Nanobody designs against a DUF3795 domain-containing protein from Bacillota

Target sequence: MTVMKEILSKCGFRCDLCPAYSENITCDEDKKAVSEGWKRLFGFEIPPEEIECVGCHNKGNHPDNGCPVRPCAVERNIENCGFCDNFECDALKTRTGFLDDYLKKRSVDISTADYERYIVPYESRERMKSIKSKNELDNNLK

Starting nanobody sequence: QVQLVESGGGLVQPGRSLRLSCAASGYTFDDSRKAWYRQAPGKQRELVASINSYDFLVYADSVKGRFTISRDNGKNTVYLQMNSLKPEDTAVYYCNVGYREYWGQGTQVTVSS

Here is the predicted structure of the unmutated complex.
């Protein structure tokens, strides 16, 4: 069993698990699959040629050009929002809201393949809360 | 360090039930999702059931209506109740926590007459 290292976006997404992350793209069919999957599940309209994501820590293509979190976190020079004094601000809530909306649907019939591929990478809420709480404990011990 | 210990596997006849348990120990803040995977001989590991921090439940089509995932946060334990077992459920069942990071050693479930 191969264990891939965790790579977190500024808002806590798992880039290592994200099907759009450049290291997870091997051919054009991968880009087409992600484009169609995001449209099917979330209604996103991102063409295949814009899918490949370099991650929040690198310059290059990011499929969500309107992301309010990445520019804010870069300007503040923080690793992710778990290190921000304004944790759970409106920008973060807006960025992650599409998943919250999806997970609140009552009659969702999703395959295990779609869940692992298109939901799991973006389940960041509890991870970011845990990171923030850990940072607050470390600061209090100083 | 995180340790996962599965239990509850065994040999049973078709139509019977088993309950798998996975007890987690050690330190982890990155645990909002718990899952059961299985791997039959010569096949790829597949997701059987998962439960996340939103209480969002996912089941493989082959087990819907027969298997139930649940958790006991006080015991740091996840369960898989497996009813109406079939020979095709024969596999090693693995507990997974933290989206691929932490795996148990697995517990064998064999359904055979």
């Amino acid at each position: 069993m191969t264990v891939m290292k965790e790579i977190l976006s500024k808002c806590g997404f798992r880039c290592d698990l994200c099907p759009a992350y450049s290291e997870n793209i091997t051919c054009d069919e991968d880009k087409k699959a992600v484009s169609e999957g995001w449209k099917r599940l979330f209604g996103f309209e991102i063409p295949p040629e814009e899918i490949e994501c370099v991650g929040c820590h690198n310059k290059g293509n990011h499929p969500d050009n309107g992301c309010p979190v990445r520019p804010c976190a870069v300007e503040r020079n923080i690793e992710n929002c778990g290190f921000c004094d304004n944790f759970e601000c409106d920008a973060l809530k807006t960025r992650t809201g599409f998943l919250d909306d999806y997970l609140k649907k009552r009659s969702v019939d999703i395959s295990t393949a779609d869940y692992e591929r298109y939901i799991v990478p973006y389940e960041s809420r509890e991870r970011m809360k845990s990171i923030k709480s850990k940072n607050e404990l470390d600061n209090n011990l100083k | 360090q995180v340790q996962l210990v599965e239990s509850g596997g065994g040999l049973v006849q078709p139509g019977r039930s088993l309950r798998l348990s996975c007890a987690a120990s050690g330190y982890t803040f990155d645990d909002s999702r718990k899952a059961w995977y299985r791997q039959a001989p010569g096949k790829q590991r597949e997701l059987v059931a998962s439960i996340n921090s939103y209480d969002f439940l996912v089941y493989a089509d082959s087990v819907k209506g027969r298997f139930t995932i649940s958790r006991d946060n006080g015991k740091n334990t996840v369960y898989l109740q497996m009813n109406s077992l079939k020979p095709e459920d024969t596999a090693v069942y693995y507990c997974n926590v933290g989206y691929r990071e932490y795996w148990g050693q697995g517990t064998q479930v064999t359904v055979s007459s």

The site combines helices and loops of the target. It has a largely nonpolar stretch (Leu103, Val108, Ile110, Thr112, Tyr115 and Val120) bordered by charged residues such as Asp100, Glu116, Glu123, Arg125 and Glu126. The nanobody meets it with all three CDR loops and part of its framework. Numbering is sequential along each chain and follows no antibody scheme. All structures and binding outcomes here are computed, and none is measured. Each design changes the binder and is compared with the parent sequence, meaning the best one so far.

Design 1 is Phe29Trp + Phe56Val + Arg100Leu. In the parent, Phe29 of CDR1 has no steady target contact, Phe56 of CDR2 rests against the target's Leu103, Val108, Ile110 and Tyr115, and Arg100 of CDR3 touches the target's Leu17. Predicted affinity falls sharply, and the complex has no reliable model. Shrinking Phe56 is a plausible cause, but the three changes cannot be separated.

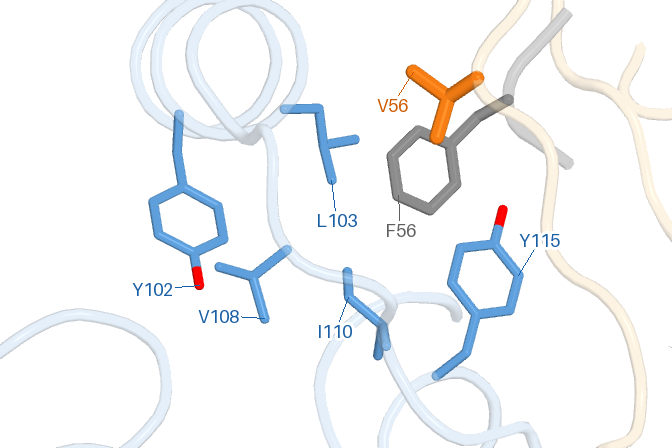
Phe56Val beside the target's Leu103, Val108, Ile110 and Tyr115, with the old side chain gray, the new one orange and target residues blue. Only one of the repeated predictions is pictured each time, with dashes for its possible hydrogen bonds; the text goes by what most predictions agree on, which may be fewer bonds.

Design 2 makes one CDR2 change, Tyr59Leu, at a residue that only grazes the target's Thr112. It is predicted to weaken binding greatly, leaving the nanobody's placement uncertain. So faint a contact does not explain the loss; the tyrosine may support the binder's own structure.

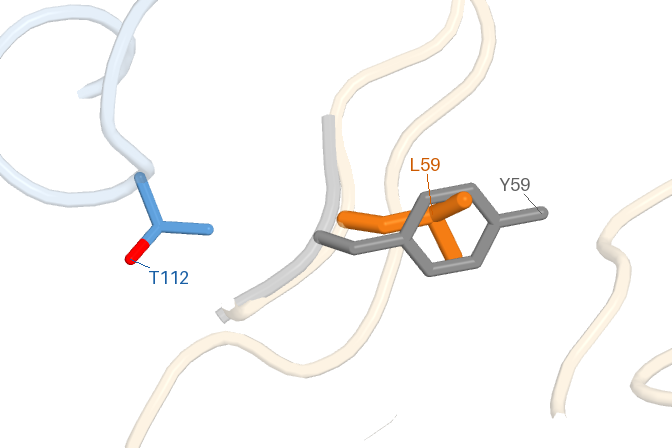
Tyr59Leu with the target's Thr112.

Design 3 combines Phe29Thr + Phe56Pro + Tyr99Val. Phe29 lies off the interface, Phe56 covers the nonpolar stretch, and Tyr99 in CDR3 leans on the target's Val120 and Glu123, hydrogen bonding to the latter. The set is predicted to be very harmful, and no dependable complex emerges. Two contacting rings go at once and proline may distort CDR2, so the blame cannot be assigned.

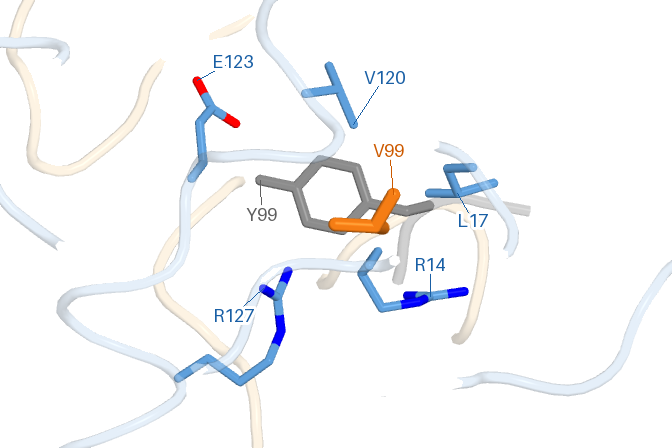
Tyr99Val with the target's Val120, Glu123 and Arg127.

Design 4 is Phe29Leu + Asn52Arg + Tyr54Asp. Phe29 has no regular partner on the target, while in CDR2 Asn52 hydrogen bonds to the target's Glu123. Binder Tyr54 hydrogen bonds to the target's Asp100 and Arg125 and lies against its Leu103 and Arg125. Predicted affinity falls, with no trustworthy binding geometry. An aspartate near the target's Asp100 could be repelled, though the other changes may also contribute.

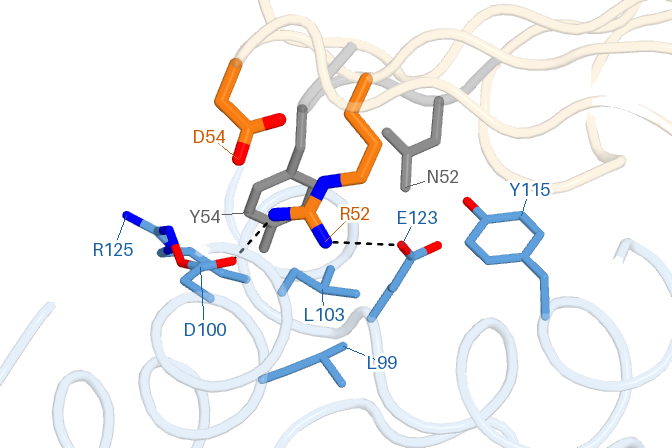
Asn52Arg and Tyr54Asp with the target's Asp100, Leu103, Glu123 and Arg125.

In design 5, Val58Tyr replaces a CDR2 residue that sits against the target's Thr112 and Tyr115. This is predicted to weaken binding severely, and the model does not settle on a clear arrangement. The space that holds valine is probably too tight for a tyrosine ring.

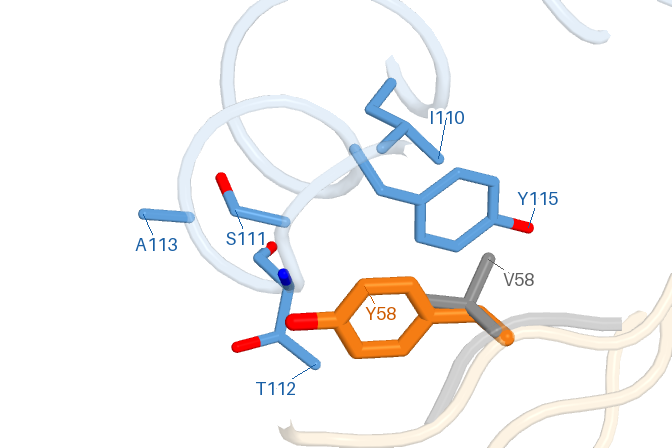
Val58Tyr laid onto the parent's pose, with the target's Ile110, Thr112 and Tyr115.

Design 6, Ser53Asp, changes a CDR2 serine that touches the target's Glu126. The change is predicted to be harmful. The aspartate forms a salt bridge with the target's Arg125 but also presses against Glu126, and repulsion between the two acids may outweigh the new pairing.

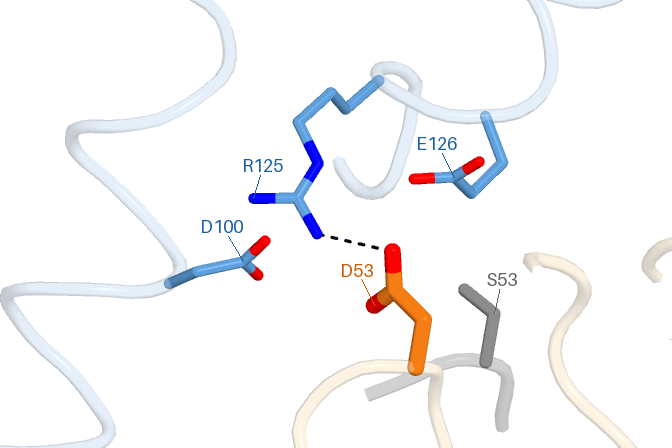
Ser53Asp with the target's Arg125 and Glu126.

Design 7 is Arg100Gly, at the CDR3 residue that contacts the target's Leu17. Predicted affinity drops, and the docking becomes uncertain. Glycine offers no side chain to the target and may also make the loop too flexible.

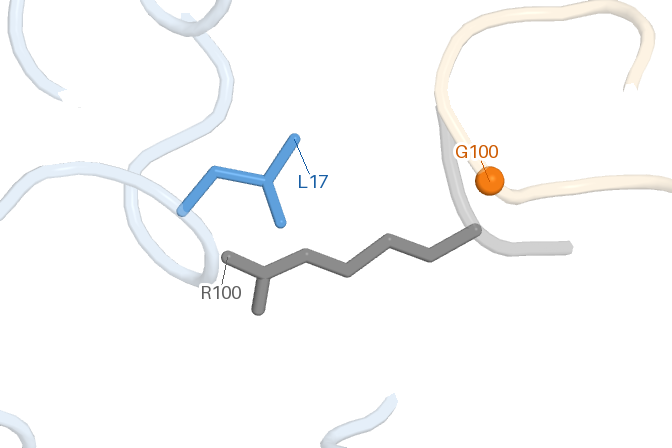
Arg100Gly with the target's Leu17.

Design 8, Tyr54Arg, replaces the ring that touches the target's Leu103 and hydrogen bonds to its Asp100 and Arg125. It is predicted to weaken binding. The arginine gains a salt bridge with the target's Asp100, but loses the Leu103 contact and comes close to the similarly charged Arg125. With both signs of charge nearby, this spot seems poorly suited to a charged side chain.

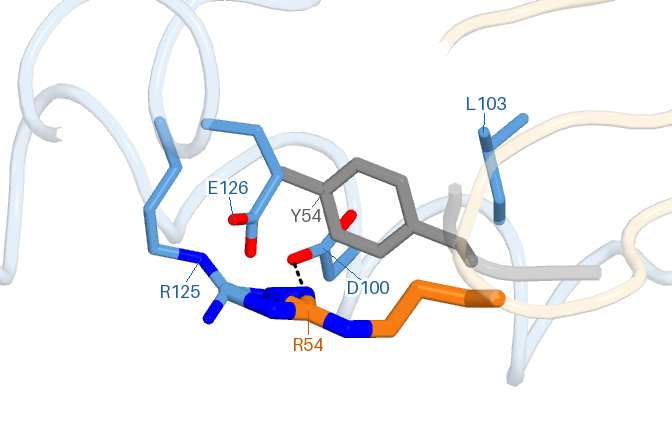
Tyr54Arg with the target's Asp100, Leu103 and Arg125.

Design 9, Tyr54Phe, removes the hydroxyl from that same tyrosine, the neighbor of the target's Asp100, Leu103 and Arg125. The change is predicted to strengthen binding, and this becomes the parent sequence. The phenylalanine nestles against the target's Asp100, Leu103 and Lys104. Both tyrosine hydrogen bonds disappear, as do the bond from binder Asn52 to target Glu123 and the contact of binder Arg100 with target Leu17. A well-seated nonpolar ring is apparently worth more here than polar bonds that must compete with water.

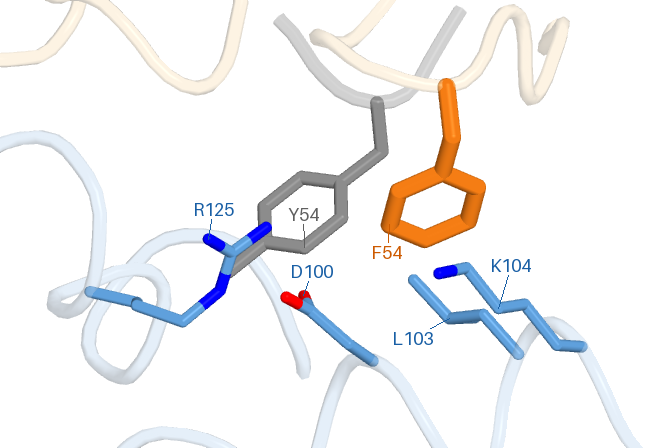
Tyr54Phe with the target's Asp100, Leu103, Lys104 and Arg125.

Design 10 is Phe56Ala, where the ring now contacts the target's Leu103, Val108 and Tyr115. Predicted affinity falls steeply, and no convincing complex is modelled. Because this change stands alone, it points to Phe56 as an anchor, probably one that buries more nonpolar surface than a methyl group can.

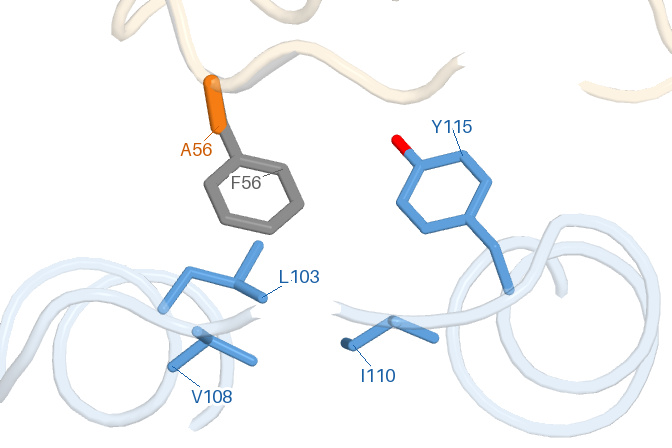
Phe56Ala laid onto the parent's pose, with the target's Leu103, Val108, Ile110 and Tyr115.

In design 11, Glu101Tyr replaces a CDR3 acid that forms a salt bridge with the target's Arg14. It is predicted to be very harmful. The tyrosine hydrogen bonds to the target's Glu6 and lies against Glu6 and Arg127, while binder Arg100 picks up a salt bridge with the target's Asp16 and touches Leu17 again. These additions do not compensate, which suggests that negative charge is useful near the two target arginines.

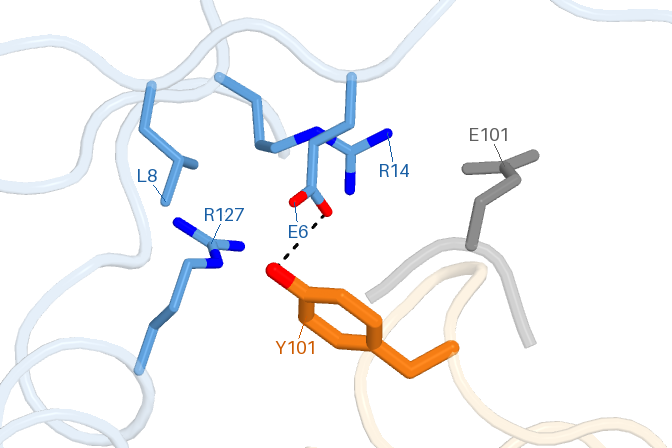
Glu101Tyr with the target's Glu6, Arg14 and Arg127.

Design 12 alters CDR2 with Ser50Tyr + Ser53Arg + Phe56Ile. Ser50 brushes the target's Tyr115, Ser53 touches its Glu126, and Phe56 covers its Leu103, Val108 and Tyr115. Together they are predicted to weaken binding greatly, and the binding mode is unresolved. Crowding at the former serines and loss of the Phe56 ring are both possible causes.

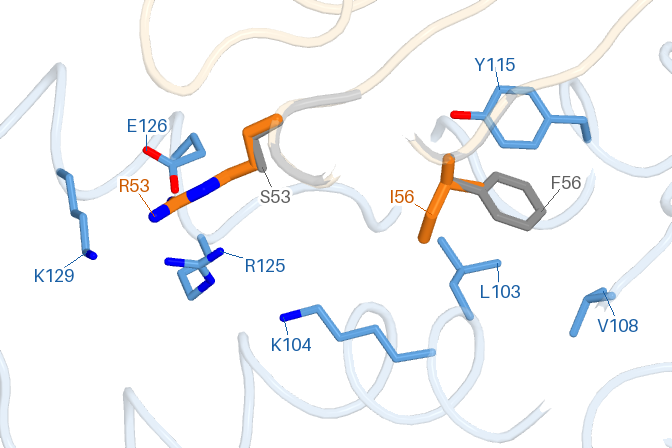
Phe56Ile and Ser53Arg laid onto the parent's pose, with the target's Leu103, Val108, Tyr115, Arg125 and Glu126.

Design 13 is Arg33His + Arg100Tyr + Glu101Asp. In CDR1, Arg33 lies against the target's Tyr115 and Val120 and forms a salt bridge with its Glu123. In CDR3, Arg100 only skims the target's Glu6 and Arg14, and Glu101 pairs with Arg14. Predicted affinity rises, and all three changes pass into the parent sequence. His33 touches and hydrogen bonds to the target's Tyr115. Binder Tyr100 reaches the target's Leu17 and Val120 and hydrogen bonds to its Glu116. Asp101 loses the salt bridge and sits near the target's acidic Glu6. The two rings may fit better than the flexible arginines did, but no single change can be credited.

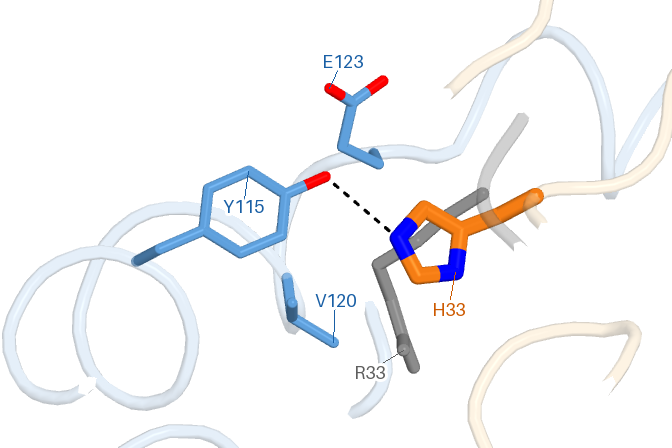
Arg33His with the target's Tyr115, Val120 and Glu123.

Design 14, Ser50Lys, changes the serine that lightly touches the target's Tyr115. It is predicted to be strongly harmful. The lysine lies along Tyr115 and forms a salt bridge with the target's Glu123, but the nanobody shifts. His33 loses its hold on the target's Tyr115, and Tyr99 trades the target's Val120 for Arg127. A long side chain here seems to displace its neighbors.

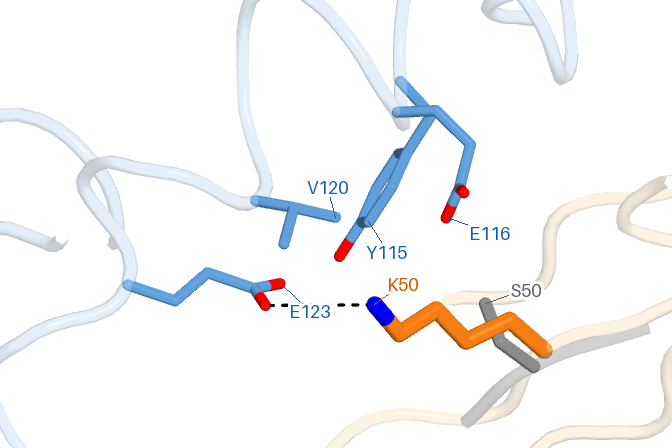
Ser50Lys with the target's Tyr115, Glu116, Val120 and Glu123.

Design 15 is Tyr100His, at the ring that contacts the target's Leu17 and Val120 and hydrogen bonds to its Glu116. This is predicted to be helpful, and it is carried into the parent sequence. Histidine keeps all three interactions. Elsewhere, Tyr99 gains a backbone hydrogen bond and Asp101 a salt bridge, both with the target's Arg127, and framework Leu47 meets the target's Tyr115 as Phe56 leaves it. The smaller ring may let CDR3 settle closer to Arg127.

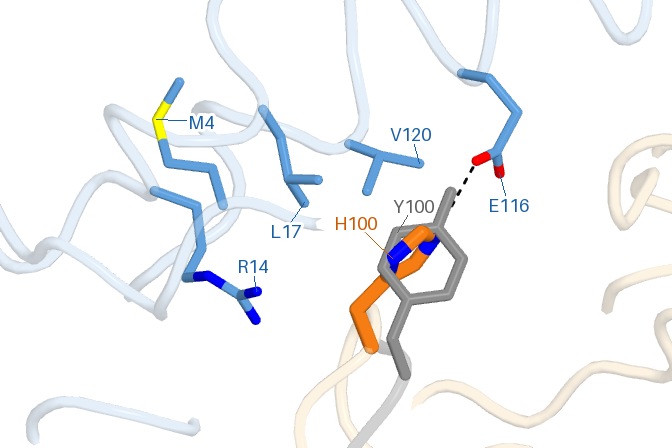
Tyr100His with the target's Leu17, Glu116 and Val120.

Design 16, Asp31Glu, lengthens a CDR1 acid that has no consistent contact with the target. Predicted affinity is essentially unchanged, and the parent is kept. The glutamate finds no partner either, as might be expected of a conservative change outside the interface.

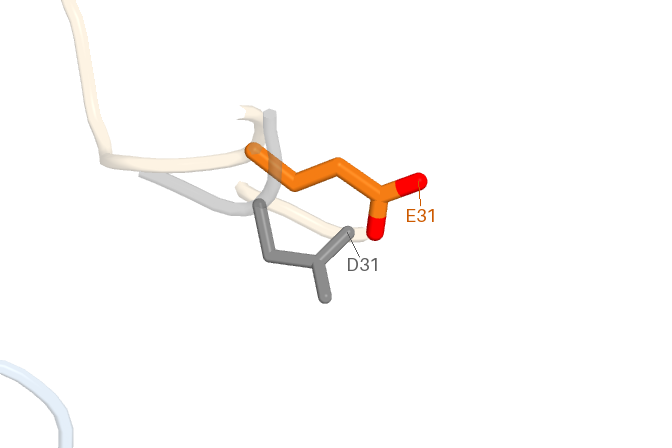
Asp31Glu, with no target residue close enough to be drawn.

Design 17 is Tyr59His, at the CDR2 residue that grazes the target's Thr112. It is predicted to weaken binding. The histidine makes the same faint contact, and binder Ser53 gains a hydrogen bond to the target's Arg125, so the contacts do not account for the loss. As with leucine, the replacement may support the binder's structure less well than tyrosine.

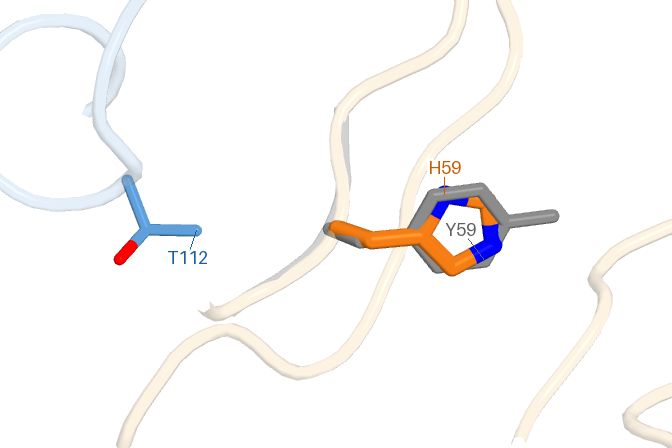
Tyr59His with the target's Thr112.

The best overall is design 15, which differs from the start by Arg33His + Tyr54Phe + Arg100His + Glu101Asp. It is predicted to bind far better than the starting nanobody, and its interface is modelled with confidence.

Final nanobody sequence: QVQLVESGGGLVQPGRSLRLSCAASGYTFDDSHKAWYRQAPGKQRELVASINSFDFLVYADSVKGRFTISRDNGKNTVYLQMNSLKPEDTAVYYCNVGYHDYWGQGTQVTVSS

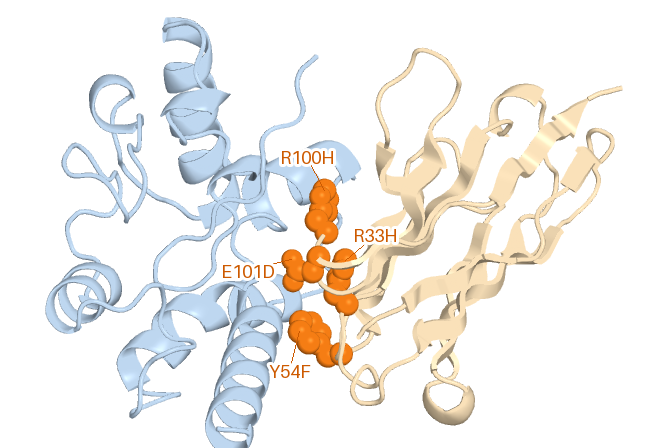
The whole final complex, with the target pale blue, the binder pale orange and the side chains that differ from the start as orange spheres.

Against this target, the predictions favor nonpolar rings at binder positions 54 and 56, covering the target's Leu103 and its neighbors Lys104 and Ile110. Compact Val58 and framework Leu47 lie over the target's Thr112 and Tyr115. His33 also holds Tyr115, though it is never tested alone. Framework Tyr37 hydrogen bonds to the target's Glu116, and Lys64 pairs with its Asp109; neither is varied.

In CDR3, the favored arrangement has Tyr99 against the target's Val120, Glu123 and Glu126, and a small polar ring at position 100 that touches Leu17 and Val120 while bonding to Glu116. An acid at binder position 101 pairs with the target's Arg14 and Arg127, and the backbone of Gly98 and Tyr99 also bonds to Arg127.

The predictions argue against bulk at binder positions 50 and 58, an acid at 53, charge at 54, glycine at 100, and giving up Phe56, Tyr59 or the acid at 101. A new salt bridge is no guarantee of higher predicted affinity, especially when it brings like charges together or disturbs existing packing.